Tuning a nanobody against a Paenibacillus DUF4440 domain-containing protein

Target sequence: MKHLLLLLAWLLAIQPVTTPEAVAKPAHANQAAPNHFPSKVSLLTHAFEKLMALEPSLDSKMQFISLDWQMTDWKLSEDERNELIEHFHTKYGVEILFDSYHQLKEKNKQDPKTNSLYGILLNIEKLEIHSPESVTVIGGKYRSPLGAAGFTATWKKTKDGWEVVKVTDHWIS

Starting nanobody (VHH): QVQLQESGGGLVQAGGSLRLSCAASGSISSLSRMTWYRQAPGKQREWVATMFSGSILFYASSVEGRFTLSRDNAKNTVYLQMNSLKPEDTAVYYCNLFQGFVEYWGQGTQVTVSS

Co-folded model of the target and the binder:
């Protein structure tokens, strides 16, 4: 996406239909290449989904899902963050946040009487990259002082995407 | 099998501080739940604080701001730093570990806060 896109994005907000300022582009989505190493956002999406699938009873009346990987060294662009928001909002229908546990408390997202969060925190505590094709994820799903679950899991990249090949330290609170 | 031993209790004046320790005989997983409870004479056991990780720490409203959880993984020990102690904090304090789908309890340590 190029420089002309800034003008085009502006024009798309207010434009008539008659001038698609194609950022001169024939479609730039190229899929002819063979298998690719997965993007950071693709791995995080799979890891957060696996965490979210833990203990569905924690989801009752959730107002949000917060996706937190701040303990890792990974940085996502604005577009990559929007991809996470779109994915989880479309699937779960709740507000998507990027807040840590501490930030959720500061924003009054925890019930002071029960100490339960009003939603779900998915936290990736650590990513251990063994190779471009193999990553170990340590993380948890948290709702309340006694309501949580987590795992250590290793993903391997295949031609069909990331697949979990090993799970250790699976726990339910 | 894990065994838990609490220590660090004692008698302290109101406003004082104590640090409780909960030492485990085996390894504590980074993804385990460590919980402190307390029970005063004639009262029901009360939840105090829970550590799921170094950054996921829940506190009862009666102790938040005064009590702090921490962990030393090399020593397999979890700490409860208790500051600004009040007579209402007088109780036997128990640590609880939930790990590997098994729940472990310590024997408790007495904390007495005098006015």
């Amino acid at each position: 996406m190029k420089h002309l896109l800034l003008l085009l994005a502006w024009l798309l907000a207010i434009q008539p239909v008659t001038t698609p300022e194609a950022v001169a582009k024939p479609a730039h989505a190229n899929q002819a290449a063979p298998n690719h190493f997965p993007s950071k956002v693709s791995l995080l999406t799979h890891a957060f989904e696996k965490l979210m699938a833990l203990e569905p009873s924690l989801d009752s009346k959730m107002q949000f899902i917060s996706l937190d990987w701040q303990m890792t060294d990974w940085k996502l662009s604005e577009d990559e963050r929007n991809e996470l928001i779109e994915h989880f909002h479309t699937k779960y229908g709740v507000e998507i946040l990027f807040d840590s546990y501490h930030q959720l408390k500061e924003k009054n997202k925890q019930d002071p009487k029960t100490n339960s969060l009003y939603g779900i925190l998915l936290n990736i505590e650590k990513l251990e990259i063994h190779s471009p094709e193999s990553v170990t994820v340590i993380g948890g799903k948290y709702r309340s002082p006694l309501g949580a679950a987590g795992f250590t899991a290793t993903w391997k990249k295949t031609k069909d995407g990331w697949e979990v090949v090993k799970v250790t330290d699976h726990w339910i609170s | 099998q894990v065994q838990l031993q609490e220590s660090g209790g004692g008698l302290v004046q109101a406003g004082g501080s104590l640090r409780l320790s909960c030492a485990a005989s085996g390894s504590i997983s980074s993804l385990s739940r460590m919980t402190w409870y307390r029970q005063a004479p004639g009262k029901q056991r009360e939840w105090v604080a829970t550590m799921f990780s170094g950054s996921i720490l829940f506190y009862a409203s009666s102790v938040e701001g005064r009590f702090t959880l921490s962990r030393d993984n090399a020593k397999n020990t979890v700490y409860l730093q208790m500051n600004s102690l009040k007579p209402e904090d007088t109780a036997v304090y128990y640590c609880n570990l939930f790990q590997g789908f098994v729940e472990y309890w310590g024997q408790g340590t007495q904390v007495t806060v005098s006015s």

Residues are numbered sequentially along each chain, without an antibody scheme. The site spans several target strands, a loop carrying Pro145 and Leu146, helical residues Tyr101 and Lys105, and the chain's end around Trp171. The binder's CDR1 lies against target Ile138, Phe151 and Trp171, its CDR2 meets target Tyr101, Tyr142 and Pro145, and its CDR3 reaches target Ile172 and Ser173. Every structure and binding outcome here is computed, and none is measured. Each step changes the incumbent, the best binder so far, and is judged against it.

1. Q: What does Phe98→Met do in CDR3?

A: It is predicted to be harmless but no gain, so the incumbent stays. Phe98 rests against target Ser173, whereas methionine only grazes target Ile172. The aromatic ring seems to contribute little here.

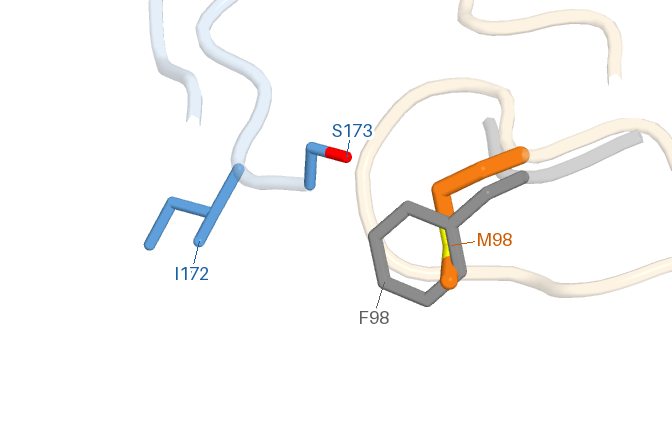
Phe98→Met beside target Ile172 and Ser173, with the old side chain gray, the new one orange and target residues blue. Only one of the repeated predictions is pictured each time, with dashes for its possible hydrogen bonds; only those that persist from model to model count as bonds in the text.

2. Q: How do Thr50→Val and Phe58→Leu fare together in CDR2?

A: The pair is predicted to be very harmful and is dropped. Thr50 touches target Pro145 and hydrogen-bonds to its backbone, while Phe58 lies against target Tyr101, Ser144 and Pro145. The variant cannot be placed reliably on the target. Valine lacks the hydroxyl and leucine the flat ring, and either loss could be responsible.

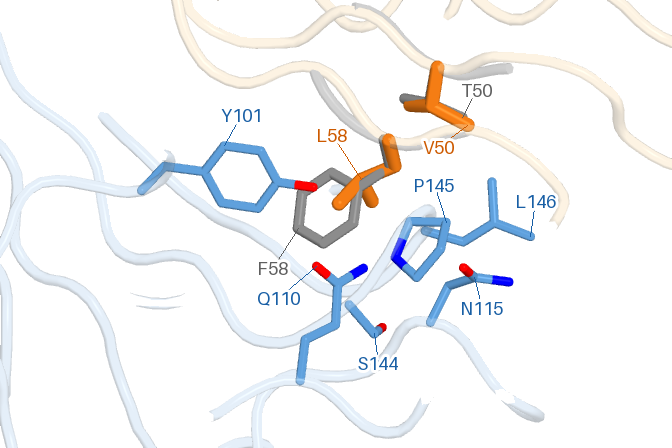
Thr50→Val and Phe58→Leu, laid onto the earlier pose near target Tyr101, Ser144 and Pro145.

3. Q: What about Phe52→Ile with Leu57→Gly, also in CDR2?

A: These are predicted to be very harmful, and neither is kept. Phe52 nestles among target Tyr142, Pro145, Leu146, Ala148, Trp171 and Ser173, and the Leu57 backbone hydrogen-bonds to target Tyr101. No dependable binding arrangement remains. Isoleucine may fill the hydrophobic patch poorly, or glycine may loosen the backbone.

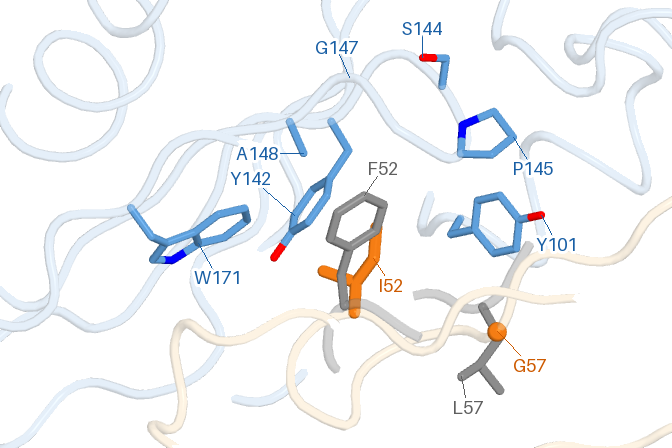
Phe52→Ile and Leu57→Gly, laid onto the earlier pose near target Tyr101, Tyr142 and Trp171.

4. Q: And if the same positions take Phe52→Arg and Leu57→Pro?

A: The incumbent stands, as this is predicted to be severely harmful. The variant's placement is uncertain, so chemistry can only suggest why. Arginine would bring charge into the largely nonpolar surroundings of Phe52, and proline would constrain the backbone that bonds to target Tyr101 while removing its amide hydrogen.

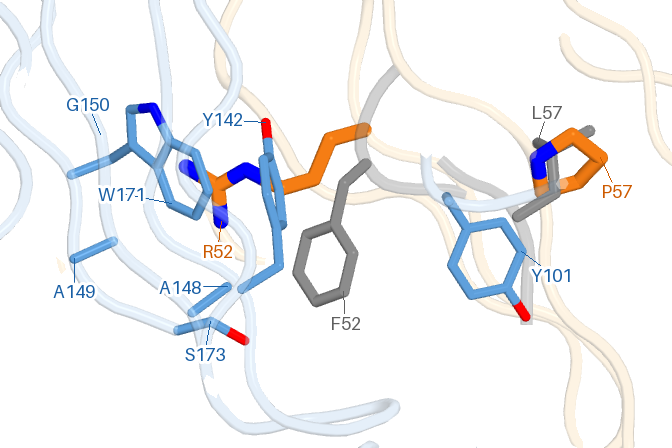
Phe52→Arg and Leu57→Pro, laid onto the earlier pose near target Tyr101, Tyr142 and Trp171.

5. Q: What follows from Phe58→Pro alone?

A: It is predicted to be very harmful and is discarded. The ring that meets target Tyr101, Ser144 and Pro145 is gone, and no convincing complex forms in the model. Position 58 appears important, though proline could be distorting the backbone as well as removing the packing.

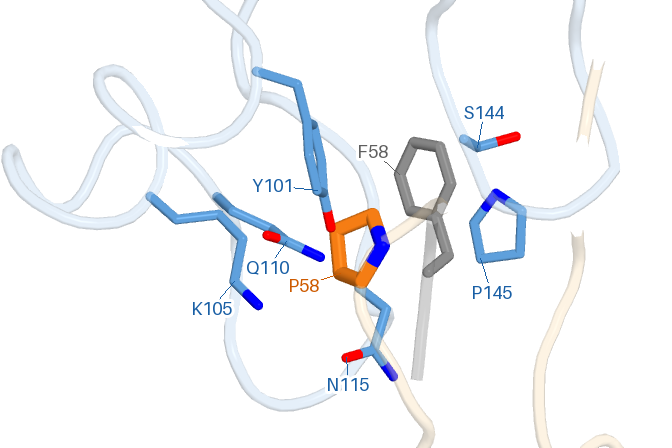
Phe58→Pro, laid onto the earlier pose near target Tyr101, Ser144 and Pro145.

6. Q: How does CDR2 respond to Ile56→Leu plus Phe58→Leu?

A: This step is predicted to be very harmful, leaving the incumbent in place. Ile56 sits against target Asn123 and Tyr142, and Phe58 between target Tyr101 and Pro145, but the variant has no trustworthy pose. Phe58→Leu is shared with step 2, which casts suspicion on it without isolating it.

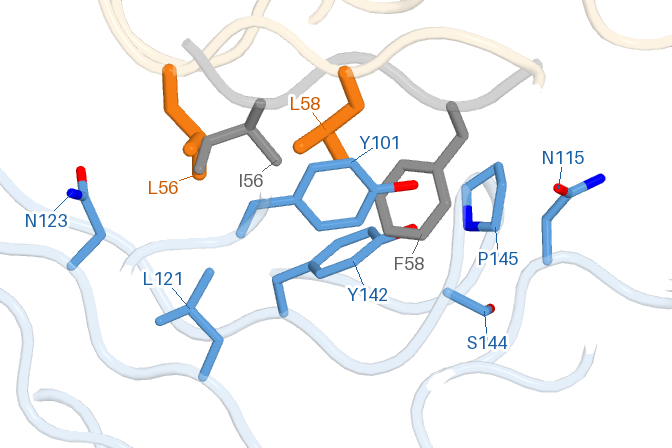
Ile56→Leu and Phe58→Leu near target Tyr101, Asn123, Tyr142 and Pro145.

7. Q: What comes of Ile56→Phe in CDR2 with Phe101→Pro in CDR3?

A: They are predicted to be harmful and are set aside. Phe56 keeps target Asn123 but trades Tyr142 for Glu125, Ile138, Gly139 and Trp171. Binder position 101 loses target Ile172 and finds no steady partner. The pose shifts: CDR2 gains some contacts, but binder Leu31 leaves target Ile138 and Phe151, and binder Arg33 leaves target Leu146. The larger ring may displace CDR1, although the proline could also be to blame.

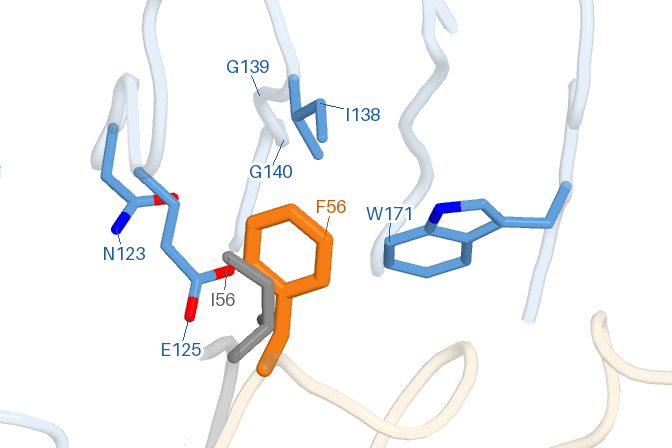
Ile56→Phe near target Asn123, Glu125, Ile138 and Trp171, with the old binder laid onto the new pose.

8. Q: How do Ser55→His in CDR2 and Phe98→Leu in CDR3 fare?

A: They are predicted to be helpful, and both enter the incumbent. Ser55 only brushes target Tyr101, whereas His55 lies against target Met71 and hydrogen-bonds to Asn123 and Glu125. Leu98 keeps the contact with target Ser173. Binder Ile56 now meets target Tyr101, and new hydrogen bonds join binder Ser53 to target Tyr142 and the binder's Tyr59 backbone to target Asn115. Histidine's longer polar reach is a plausible cause, but the two changes are not separated.

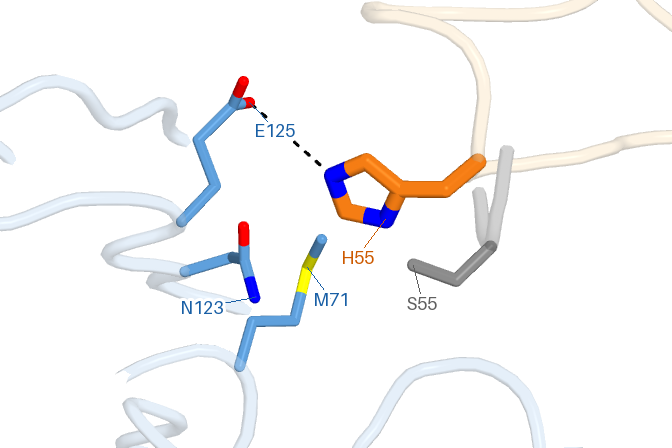
Ser55→His near target Met71, Asn123 and Glu125, with the old binder laid onto the new pose.

9. Q: What does Phe52→Ile do by itself?

A: Predicted to be very harmful, it is rejected. Without the ring among target Tyr142, Pro145 and Trp171, the model finds no reliable docking. Since isoleucine is also hydrophobic, this patch probably needs the size and flat shape of phenylalanine.

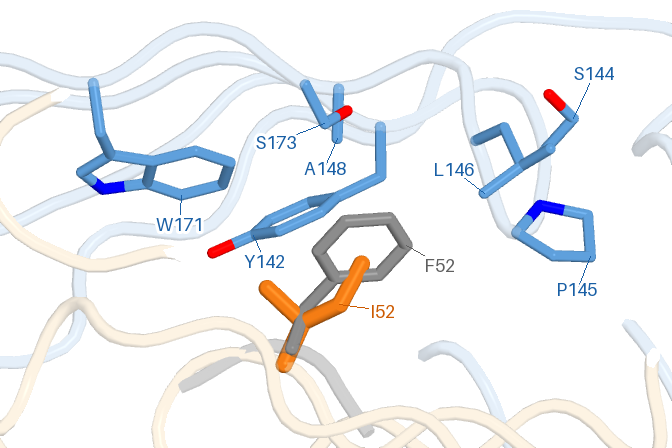
Phe52→Ile among target Tyr142, Pro145, Leu146, Ala148 and Trp171.

10. Q: What if Phe52→Ile comes with Phe58→Ile?

A: The combination is predicted to be very harmful too, and the incumbent holds. Both rings that flank target Pro145 are removed, and the pose is again unresolved. Because Phe52→Ile is so damaging alone, this says little about position 58.

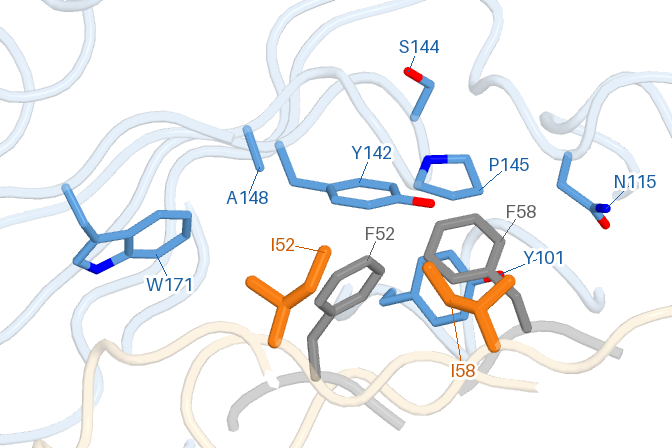
Phe52→Ile and Phe58→Ile near target Tyr101, Tyr142, Pro145 and Trp171.

11. Q: What is the effect of Ser53→Asn with Phe58→Val in CDR2?

A: It is predicted to be severely harmful, so neither stays. In the incumbent, Ser53 hydrogen-bonds to target Tyr142, and Phe58 touches target Tyr101, Asn115, Ser144 and Pro145. The variant's contacts cannot be assigned with confidence. Valine may be too short to span that surface, though asparagine may also fit poorly.

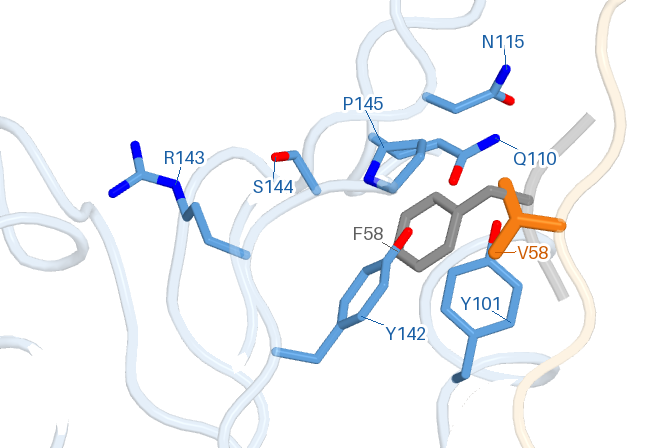
Phe58→Val near target Tyr101, Asn115, Ser144 and Pro145.

12. Q: What happens with Gly54→Ser in CDR2?

A: This change is predicted to be helpful and is carried forward. Glycine has no steady target contact, and serine only skims target Glu125. Binder Ile56, however, gains packing against target Leu121 and Asn123, while binder Ser53 loses its bond to target Tyr142. The benefit may be indirect, with a less flexible residue adjusting the loop.

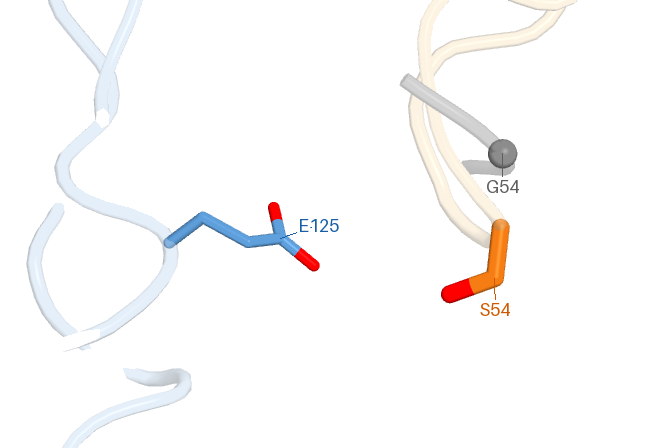
Gly54→Ser beside target Glu125.

13. Q: How does the neighboring Ser53→His fare?

A: It is predicted to be harmful, and serine stays. Ser53 only grazes target Glu125, whereas histidine leans on target Trp171, and binder Ser54 gains a hydrogen bond to target Tyr142. But binder Leu31 loses target Ile138, binder Ile56 loses target Asn123, and binder Ser61 loses its bond to the backbone of target Pro112. Extra bulk here seems to cost more elsewhere than it gains locally.

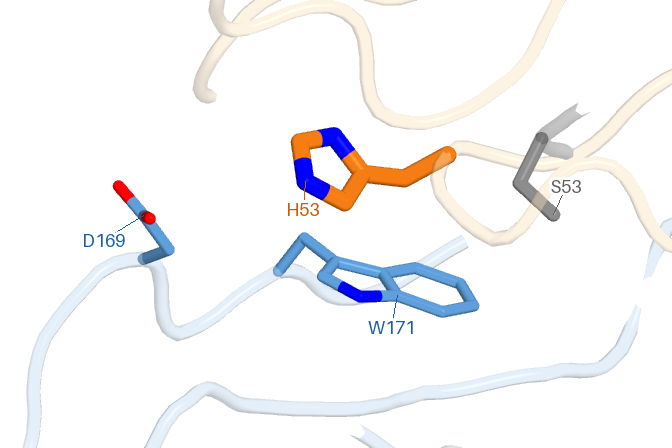
Ser53→His near target Asp169 and Trp171, with the old binder laid onto the new pose.

14. Q: What does Tyr59→Ile do at the end of CDR2?

A: The swap is predicted to be harmless, with no advantage, so the incumbent keeps tyrosine. Either residue hydrogen-bonds to target Asn115 through its backbone, which may explain the tolerance. Elsewhere, binder Leu31 gains packing with target Trp171, and binder Ile56 loses target Leu121.

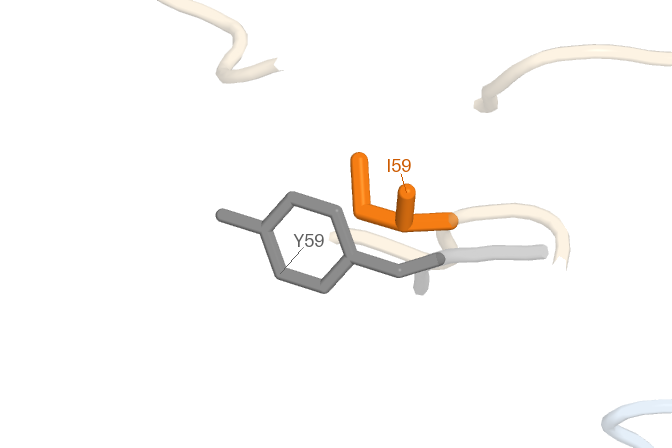
Tyr59→Ile, with no target residue close enough to draw.

15. Q: What comes of Ser30→Met in CDR1 with Phe101→His in CDR3?

A: Together they are predicted to be helpful, and both are kept. Ser30 scarcely reaches target Ile138, while Met30 lies across target Glu125, Lys126 and Ile138. Binder Phe101 rests on target His170, whereas His101 hydrogen-bonds to that residue's backbone and touches target Trp171. Binder Leu31 and Arg33 also gain packing against that tryptophan. Methionine's reach, histidine's polar ring or both may account for the gain.

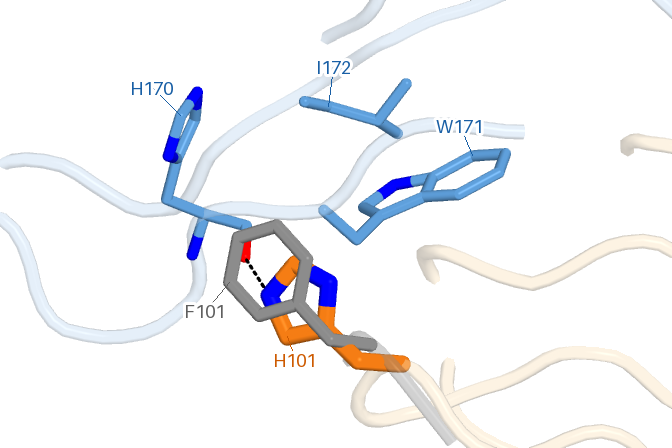
Phe101→His near target His170, Trp171 and Ile172.

The best design overall carries Ser30→Met, Gly54→Ser, Ser55→His, Phe98→Leu and Phe101→His. It is predicted to be far better than the start, and its interface is modelled with confidence.

Final sequence: QVQLQESGGGLVQAGGSLRLSCAASGSISMLSRMTWYRQAPGKQREWVATMFSSHILFYASSVEGRFTLSRDNAKNTVYLQMNSLKPEDTAVYYCNLLQGHVEYWGQGTQVTVSS

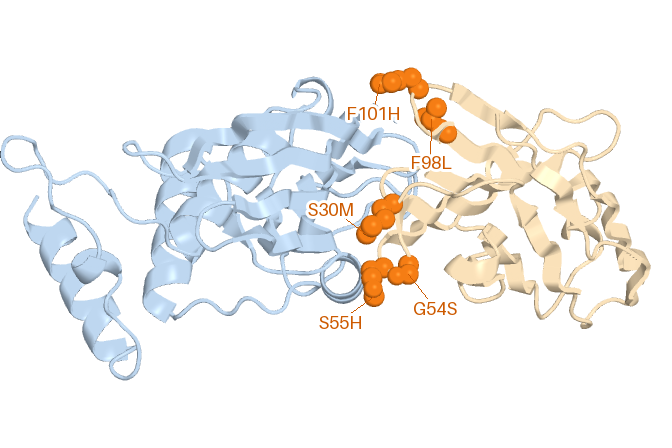
The whole final complex, with the target pale blue, the binder pale orange and side chains that differ from the start as orange spheres.

What does this target want from a binder? The predictions favor two aromatic rings around target Pro145: binder Phe52 toward target Tyr142 and Trp171, and binder Phe58 toward target Tyr101. The best design supports them with a hydroxyl at Thr50 and aliphatic packing from Leu31 and Ile56. Its framework adds Trp47 against target Pro145 and a salt bridge from Glu64 to target Lys105. None of these supporting residues is tested alone.

Around that core, the predictions favor serine at binder positions 53 and 54. With the caution that they arrive in paired changes, they also favor histidine at 55 near target Met71, methionine at 30 over target Ile138, and histidine at 101 against target His170 and Trp171. Binder positions 59 and 98 accept the nonaromatic hydrophobic residues tried.

The predictions argue against giving up either core phenylalanine, putting proline into the contacting stretch of CDR2, or enlarging position 53. A new contact is worth judging by the whole interface, since both steps that pull binder Leu31 off target Ile138 are predicted to be harmful despite their gains.